Substitutions in a Minibinder Against a Campylobacterota Transcriptional Repressor

The target is a transcriptional repressor from Campylobacterota, or possibly one domain of it.

Target sequence: MSLLYEGKGSDLCINDLERCIQRYKVNNSQAREVIFRVLLETESCLNVPEILESTKERYPKKISANTVYRHLNFFVACGLAIALQNESKKTYYCLVDQNSKVFTMCPKCGLIQKVNKNGNPFSVLSKEYSQAEYITIHQKCERCVERLNREKV

Starting binder sequence: MKKYKIDELDDFGLEIVIRKNGKELSLYIDLTEHFKKVNSGTISEEDVVKIILEKSRKPYEEFIQ

All structures here are modelled, and every effect on binding is a prediction drawn from them rather than a measurement.

1. Problem: What do V49L and Y60N, both in the binder's second helix, do to the starting design? Solution: Predicted affinity falls sharply, and the start remains the running best. Leu49 keeps the target's Phe122 but trades Pro121 for Val124 and Leu125. Binder Tyr60 lies against target Tyr129 and hydrogen-bonds to the backbone of Ser130 and Gln131. The shorter Asn60 does none of this, a likely cost, though the two substitutions are not separated.

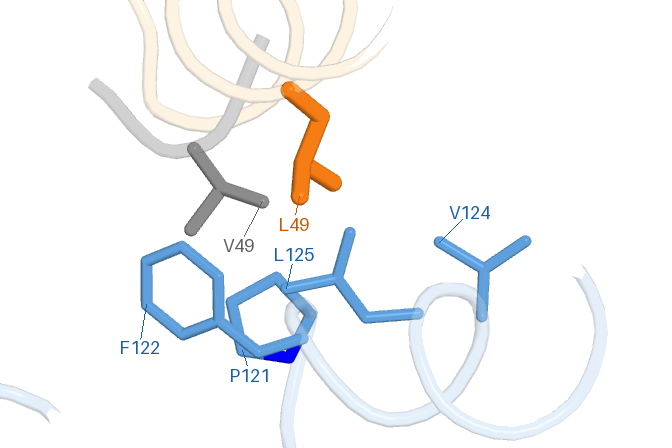
V49L beside target Pro121, Phe122, Val124 and Leu125, with the old side chain gray, the new one orange and target residues blue. Throughout, dashed lines are the polar contacts of just the one model drawn; the text counts only contacts that most of the models share.

2. Problem: How does the binder fare with E15L in its first strand and Y60M in its second helix? Solution: It is a poorer predicted binder and is set aside. Leu15 still touches target His138 but loses its hydrogen bonds there, bonding to Thr136 through the backbone instead. Met60 keeps contact with target Tyr129 but lacks tyrosine's hydroxyl, and the bonds to Ser130 and Gln131 disappear.

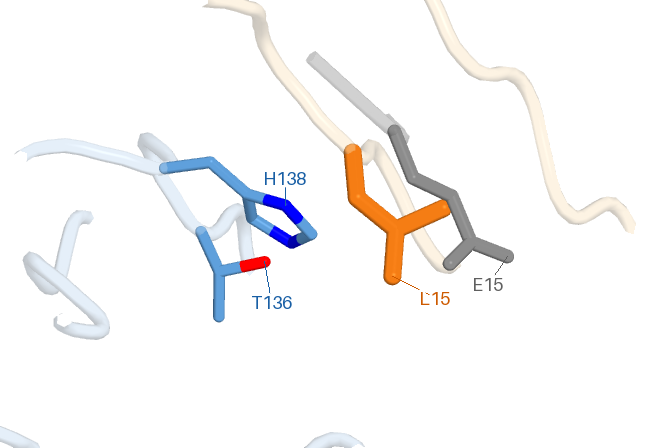
E15L near target Thr136 and His138, with the old binder overlaid on the new pose.

3. Problem: What follows from the loop substitution I6T with E46K in the second helix? Solution: The modelled interface deteriorates, so neither is kept. Binder position 6 has no stable contact either way. Lys46 reverses a charge and loses Glu46's contact with target Pro121, while binder Arg57 loses its backbone hydrogen bond to target Tyr129. These modest changes do not clearly explain the result.

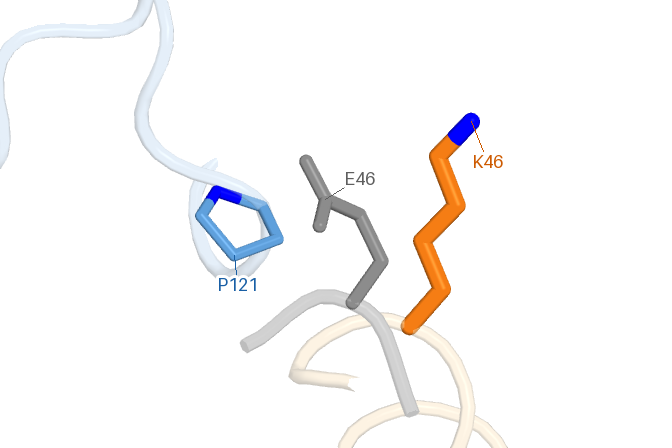
E46K and target Pro121.

4. Problem: How do V17I in the first strand and I64R near the binder's C-terminus compare with the start? Solution: The pair is computed to be unfavorable and is dropped. Ile17 preserves backbone pairing with target Thr136 and adds contact with His138, and Arg64 still meets Gln131. However, binder Arg57 loses its bonds to target Glu128 and Tyr129, and binder Tyr60 its bond to Ser130. The long, charged arginine may unsettle this end of the helix.

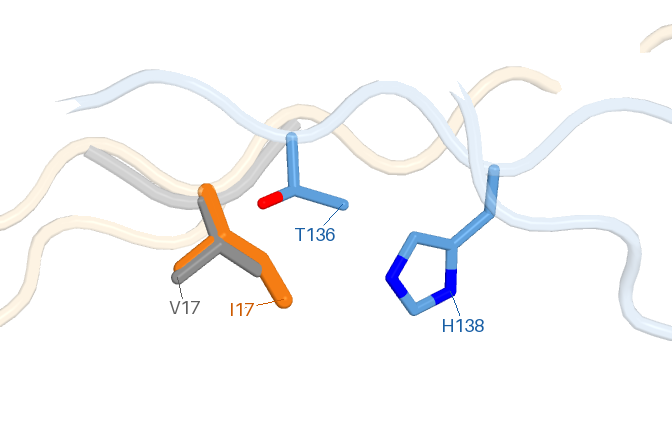
V17I beside target Thr136 and His138.

5. Problem: What happens when E15Q accompanies F35Y in the first helix? Solution: Predicted affinity is about the same, and the start stays. The uncharged Gln15 hydrogen-bonds to target Thr136 in place of His138, while Tyr35 preserves the aromatic contact with target Phe122. Binder Val49 loses Pro121 and Phe122, but binder Leu31 now reaches Phe122, so gains may offset losses.

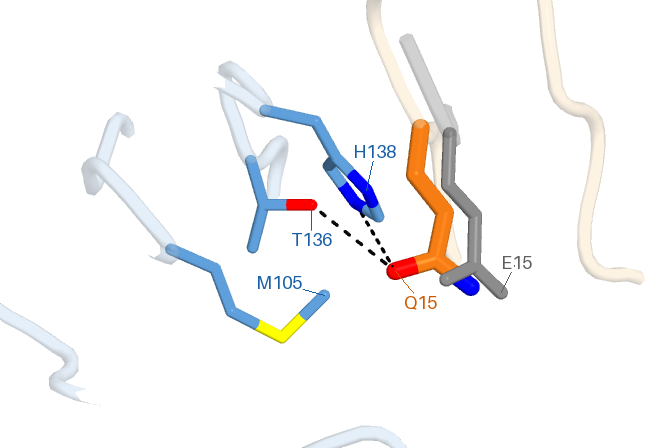
E15Q with target Met105, Thr136 and His138, the old binder overlaid on the new pose.

6. Problem: What is the effect of K5P in the N-terminal loop combined with E15L? Solution: The modelled interface is no better or worse, and neither is adopted. Pro5 touches target Val145 as Lys5 does. Leu15 gives up the side-chain hydrogen bond to target His138 but keeps the backbone pairing. That side-chain bond seems dispensable, which points toward Y60M as the costly change in variant 2.

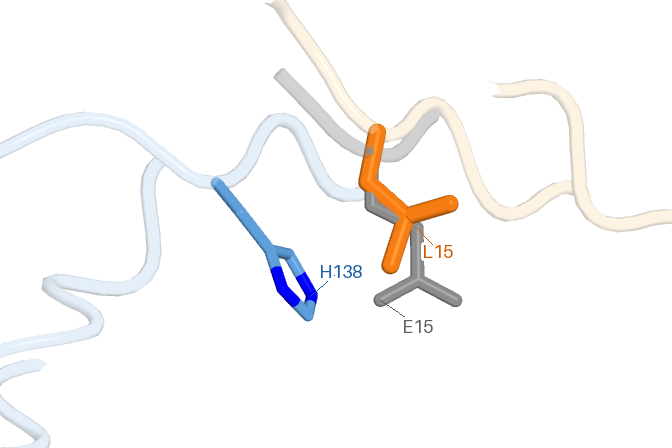
E15L beside target His138.

7. Problem: How do L9F in the loop and R19I in the first strand perform? Solution: They are computed to be roughly neutral and are not kept. Neither residue at binder position 9 holds a lasting contact. Ile19 touches target Glu133 but loses Arg19's backbone pairing with Glu133 and Tyr134. The contacts do not show why that loss costs so little.

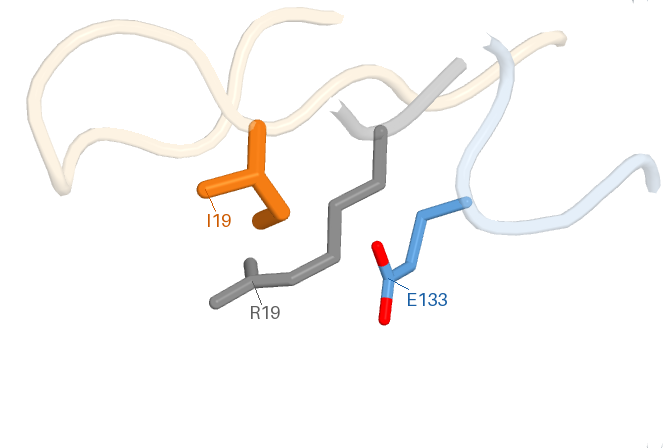
R19I near target Glu133, with the old binder overlaid on the new pose.

8. Problem: What comes of trimming the second helix with V49A and S56A? Solution: Predicted affinity falls, leaving the start in place. Ala49 retains target Phe122 but no longer reaches Pro121. Ala56 still touches target Tyr129 but has no hydroxyl to hydrogen-bond with it. Either a looser nonpolar fit or the missing bond could be responsible.

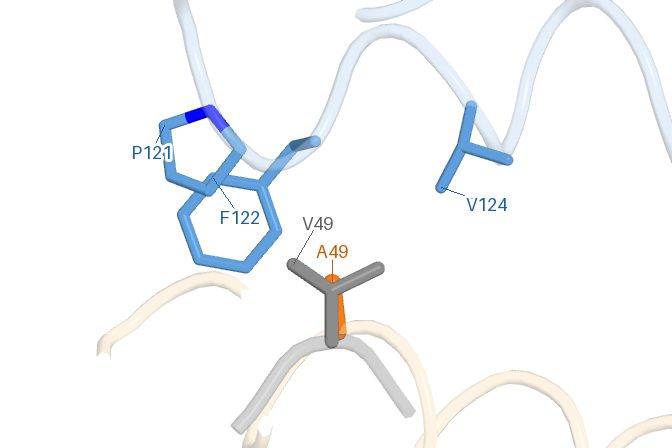
V49A with target Pro121, Phe122 and Val124.

9. Problem: How does the design respond to R19Q in the first strand and L53E in the second helix? Solution: This variant is a poorer predicted binder and is discarded. Gln19 loses the strand pairing and only grazes target Glu133. Binder Leu53 rests against target Leu125, Glu128 and Tyr129, whereas Glu53 keeps only Glu128, bringing negative charges together. Since variant 7 tolerates losing the pairing at 19, L53E is the likelier cause.

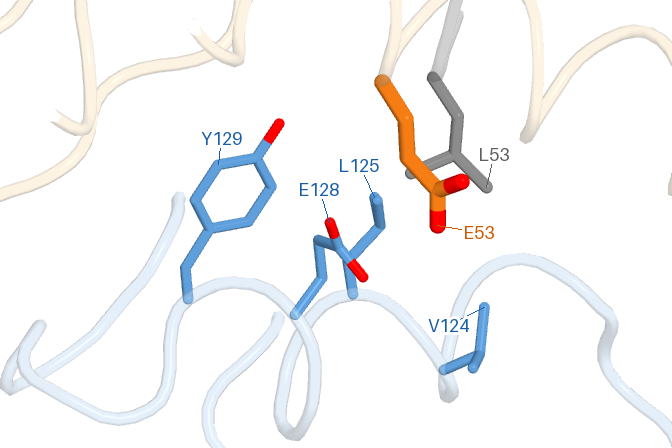
L53E among target Val124, Leu125, Glu128 and Tyr129.

10. Problem: What do the shorter side chains of E46D and I64V do in the second helix? Solution: Predicted affinity holds level, and the running best is unchanged. Asp46 keeps the negative charge but only brushes target Pro121, and Val64 maintains contact with target Gln131. Both positions appear to accept a smaller residue of similar chemistry.

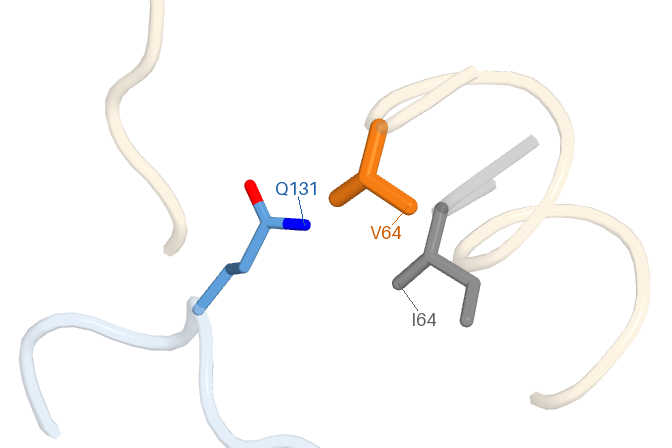
I64V beside target Gln131.

11. Problem: What results from D10L in the loop together with R19H in the first strand? Solution: The modelled interface improves, and this variant becomes the running best. Binder Asp10 has no stable contact, whereas Leu10 lies against target Lys140, Val145 and Leu148. His19 keeps the backbone pairing with target Glu133 and Tyr134, adds hydrogen bonds to Tyr134 and Thr136, and touches Ile135. Both nonpolar burial and the new bonds may help, even though binder Arg57 loses its bonds to target Glu128 and Tyr129.

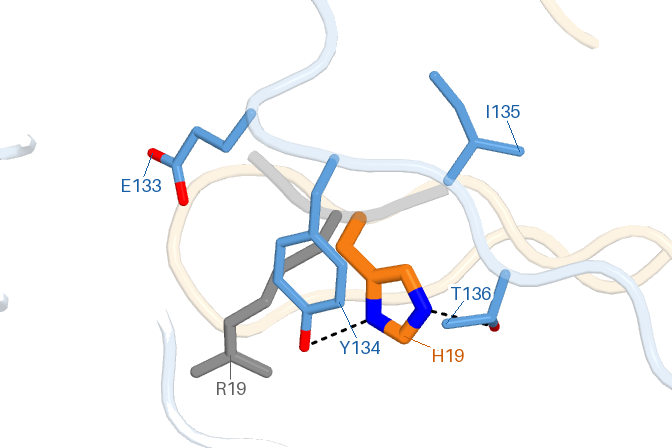
R19H alongside target Glu133, Tyr134, Ile135 and Thr136.

12. Problem: Building on D10L and R19H, what do L9Q and E15Y do? Solution: The result is an equally good predicted binder, and neither is carried forward. Binder Leu9 touches target Lys152 in the running best, a contact that Gln9 weakens. Tyr15 retains backbone pairing and contact with target His138, again suggesting that the backbone matters more than the side chain here.

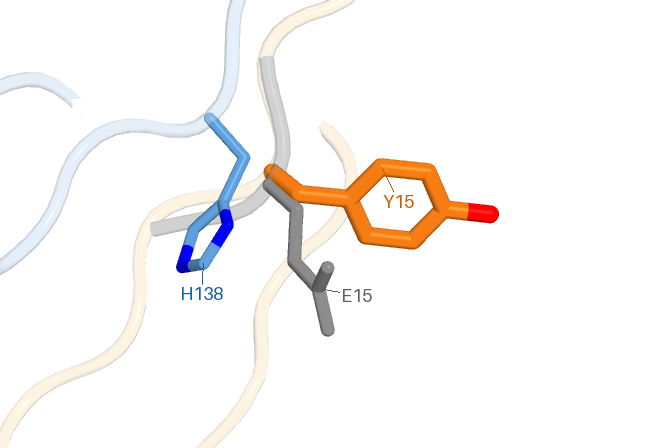
E15Y beside target His138.

13. Problem: How do K2G at the N-terminus and Y60L in the second helix fare? Solution: They are computed to be strongly unfavorable and are rejected. Binder position 2 has no lasting contact before or after. Leu60 reaches target Tyr129 but cannot hydrogen-bond to the Ser130 and Gln131 backbone. The binder also moves, and its Asn21 loses a bond to target Glu133. Nonpolar bulk alone seems a poor replacement for Tyr60, although a flexible Gly2 may contribute.

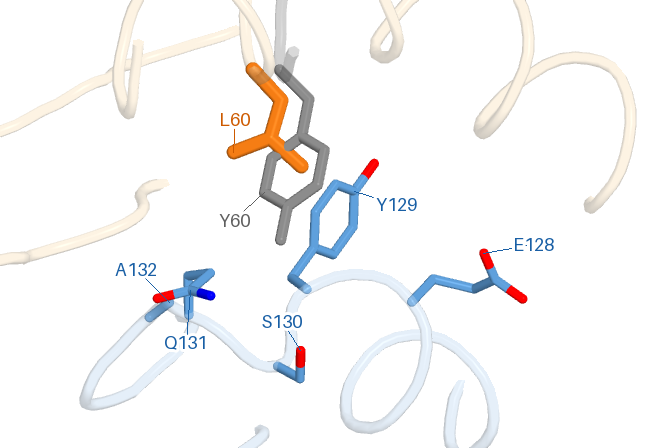
Y60L with target Glu128, Tyr129, Ser130, Gln131 and Ala132.

14. Problem: What is the effect of two loop substitutions, K5S and N21D? Solution: Predicted affinity rises, and both join the running best. Binder Lys5 only skims target Asn149, and Ser5 has no stable contact. Asp21 keeps the backbone hydrogen bond to target Glu133 despite their like charges. These local changes do not explain the gain, which may come from a repositioning of the binder. Its Tyr4 now meets target Glu142 and Val145 and its Ile6 meets Pro121, while its Leu10 leaves Val145.

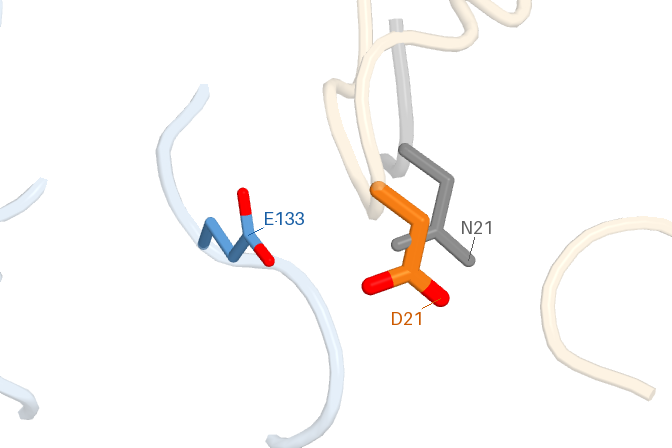
N21D beside target Glu133.

15. Problem: What happens when H19R and D21N restore the starting residues at those positions? Solution: The modelled interface deteriorates, so His19 and Asp21 stay. Arg19 and Asn21 reproduce the contacts with target Glu133 and Tyr134, and the like-charge pair disappears. The losses lie elsewhere, between binder Ile6 and target Pro121 and between binder Ile16 and target Ile137. The effect may therefore be indirect.

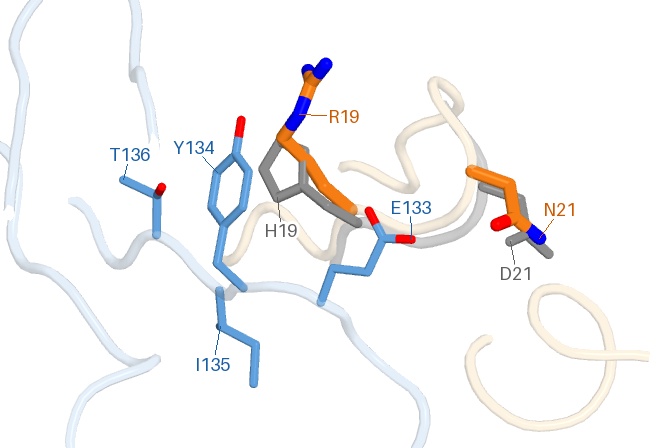
H19R and D21N with target Glu133, Tyr134, Ile135 and Thr136.

16. Problem: What if L10D and H19R are the reversions instead? Solution: This is a much poorer predicted binder and is not retained. Leu10, which now rests against target Phe122 and Gln139, gives way to an aspartate forming salt bridges with Lys108 and Lys140. Arg19 forms a salt bridge with target Glu133 but loses the strand pairing. The binder shifts, and its Ile6 leaves target Pro121 and Phe122. The new charge pairs apparently cannot replace the nonpolar contacts and backbone bonds.

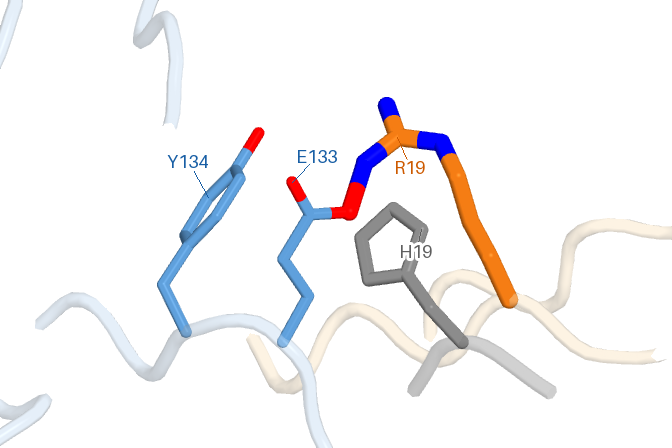
H19R near target Glu133 and Tyr134, with the old binder overlaid on the new pose.

17. Problem: How does the running best respond to Y4F in the loop and Y60N in the second helix? Solution: Predicted affinity drops steeply, and both tyrosines stay. Binder Tyr4 touches target Glu142 and Val145 and hydrogen-bonds to Glu146, whereas Phe4, lacking the hydroxyl, holds no stable contact. Asn60 again loses target Tyr129, Ser130 and Gln131, and the binder is displaced. Because variant 1 also carries Y60N and falls sharply, the cost of Y4F itself is uncertain.

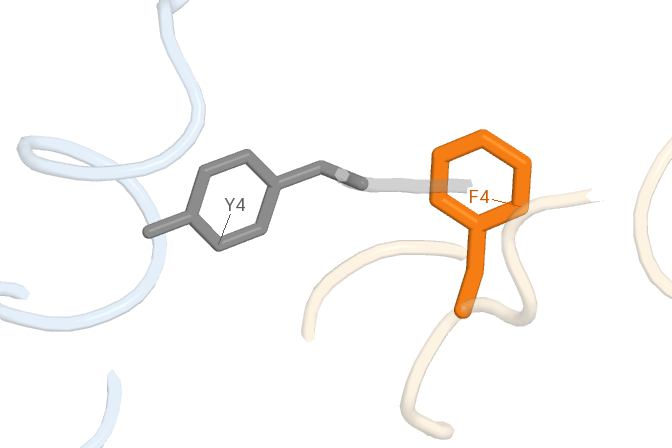
Y4F, with the old binder overlaid on the new pose and no target residue near enough to draw.

18. Problem: What do I18D in the first strand and S56A in the second helix produce? Solution: The modelled interface deteriorates severely, and the pair is dropped. Binder Ile18 lies against target Tyr129, while Asp18 finds no lasting partner. Ala56 touches that tyrosine but loses the hydrogen bond, and the binder adopts a different pose. S56A accompanies a smaller decline in variant 8, so a charge beside this aromatic ring probably adds to the damage.

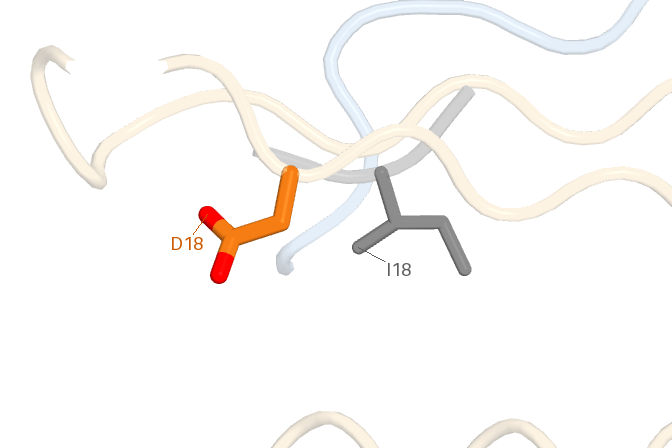
I18D, with the old binder overlaid on the new pose and no target residue within drawing range.

19. Problem: How do the loop substitutions L9E and D21R compare with the running best? Solution: They are computed to be unfavorable and are not adopted. Binder Leu9 now touches target Gln139 and pairs with the Lys140 backbone, and Glu9 loses both contacts. Arg21 keeps the backbone bond to target Glu133 but forms no salt bridge. Binder Ile6 also leaves target Pro121 and Phe122, suggesting that the N-terminal loop has loosened.

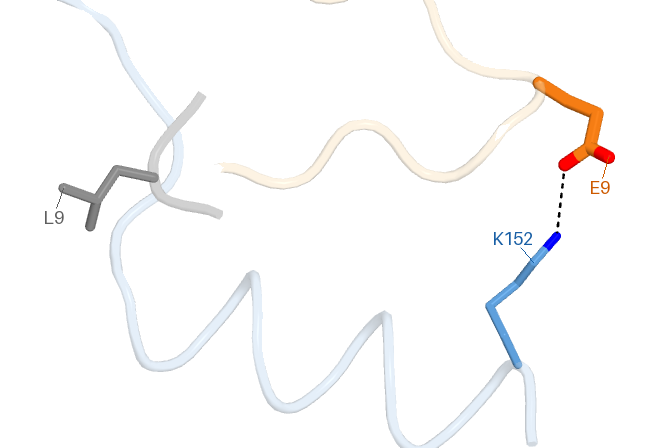
L9E and target Lys152, with the old binder overlaid on the new pose.

The best design overall is variant 14, which carries K5S, D10L, R19H and N21D. It is a far better predicted binder than the start, and its interface is modelled with confidence.

Final binder sequence: MKKYSIDELLDFGLEIVIHKDGKELSLYIDLTEHFKKVNSGTISEEDVVKIILEKSRKPYEEFIQ

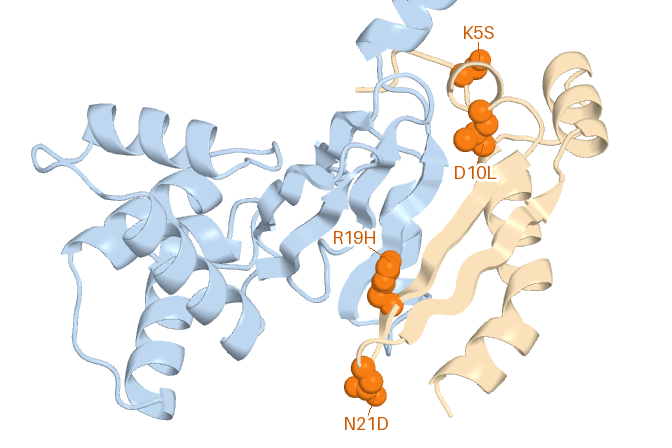
The final complex, with the target pale blue, the binder pale orange and side chains that differ from the start as orange spheres.

The predictions favor a binder strand that pairs with the target's Glu133 to His138 segment through binder positions 15, 17 and 19. Position 15 accepts varied side chains, while the best design has histidine at 19 and aspartate at 21. Around target Tyr129, they favor nonpolar Ile18 and Leu53, a small hydroxyl at 56, and tyrosine at 60, which combines ring contact with hydrogen bonds to the target backbone.

Target Pro121 and Phe122 suit aliphatic side chains, with binder Ile6 and Val49 touching both and Leu10, Leu14 and Ile52 meeting Phe122. The binder's N-terminal loop adds Tyr4 against the target helix bearing Glu142, Val145 and Glu146, and Asp11 in a salt bridge with target Lys140.

The predictions argue against replacing binder Tyr60, removing the hydroxyl at 56, resizing Val49, or putting acidic residues at 9, 10, 18 or 53. Every variant changes two residues, so these single-position preferences remain inferences.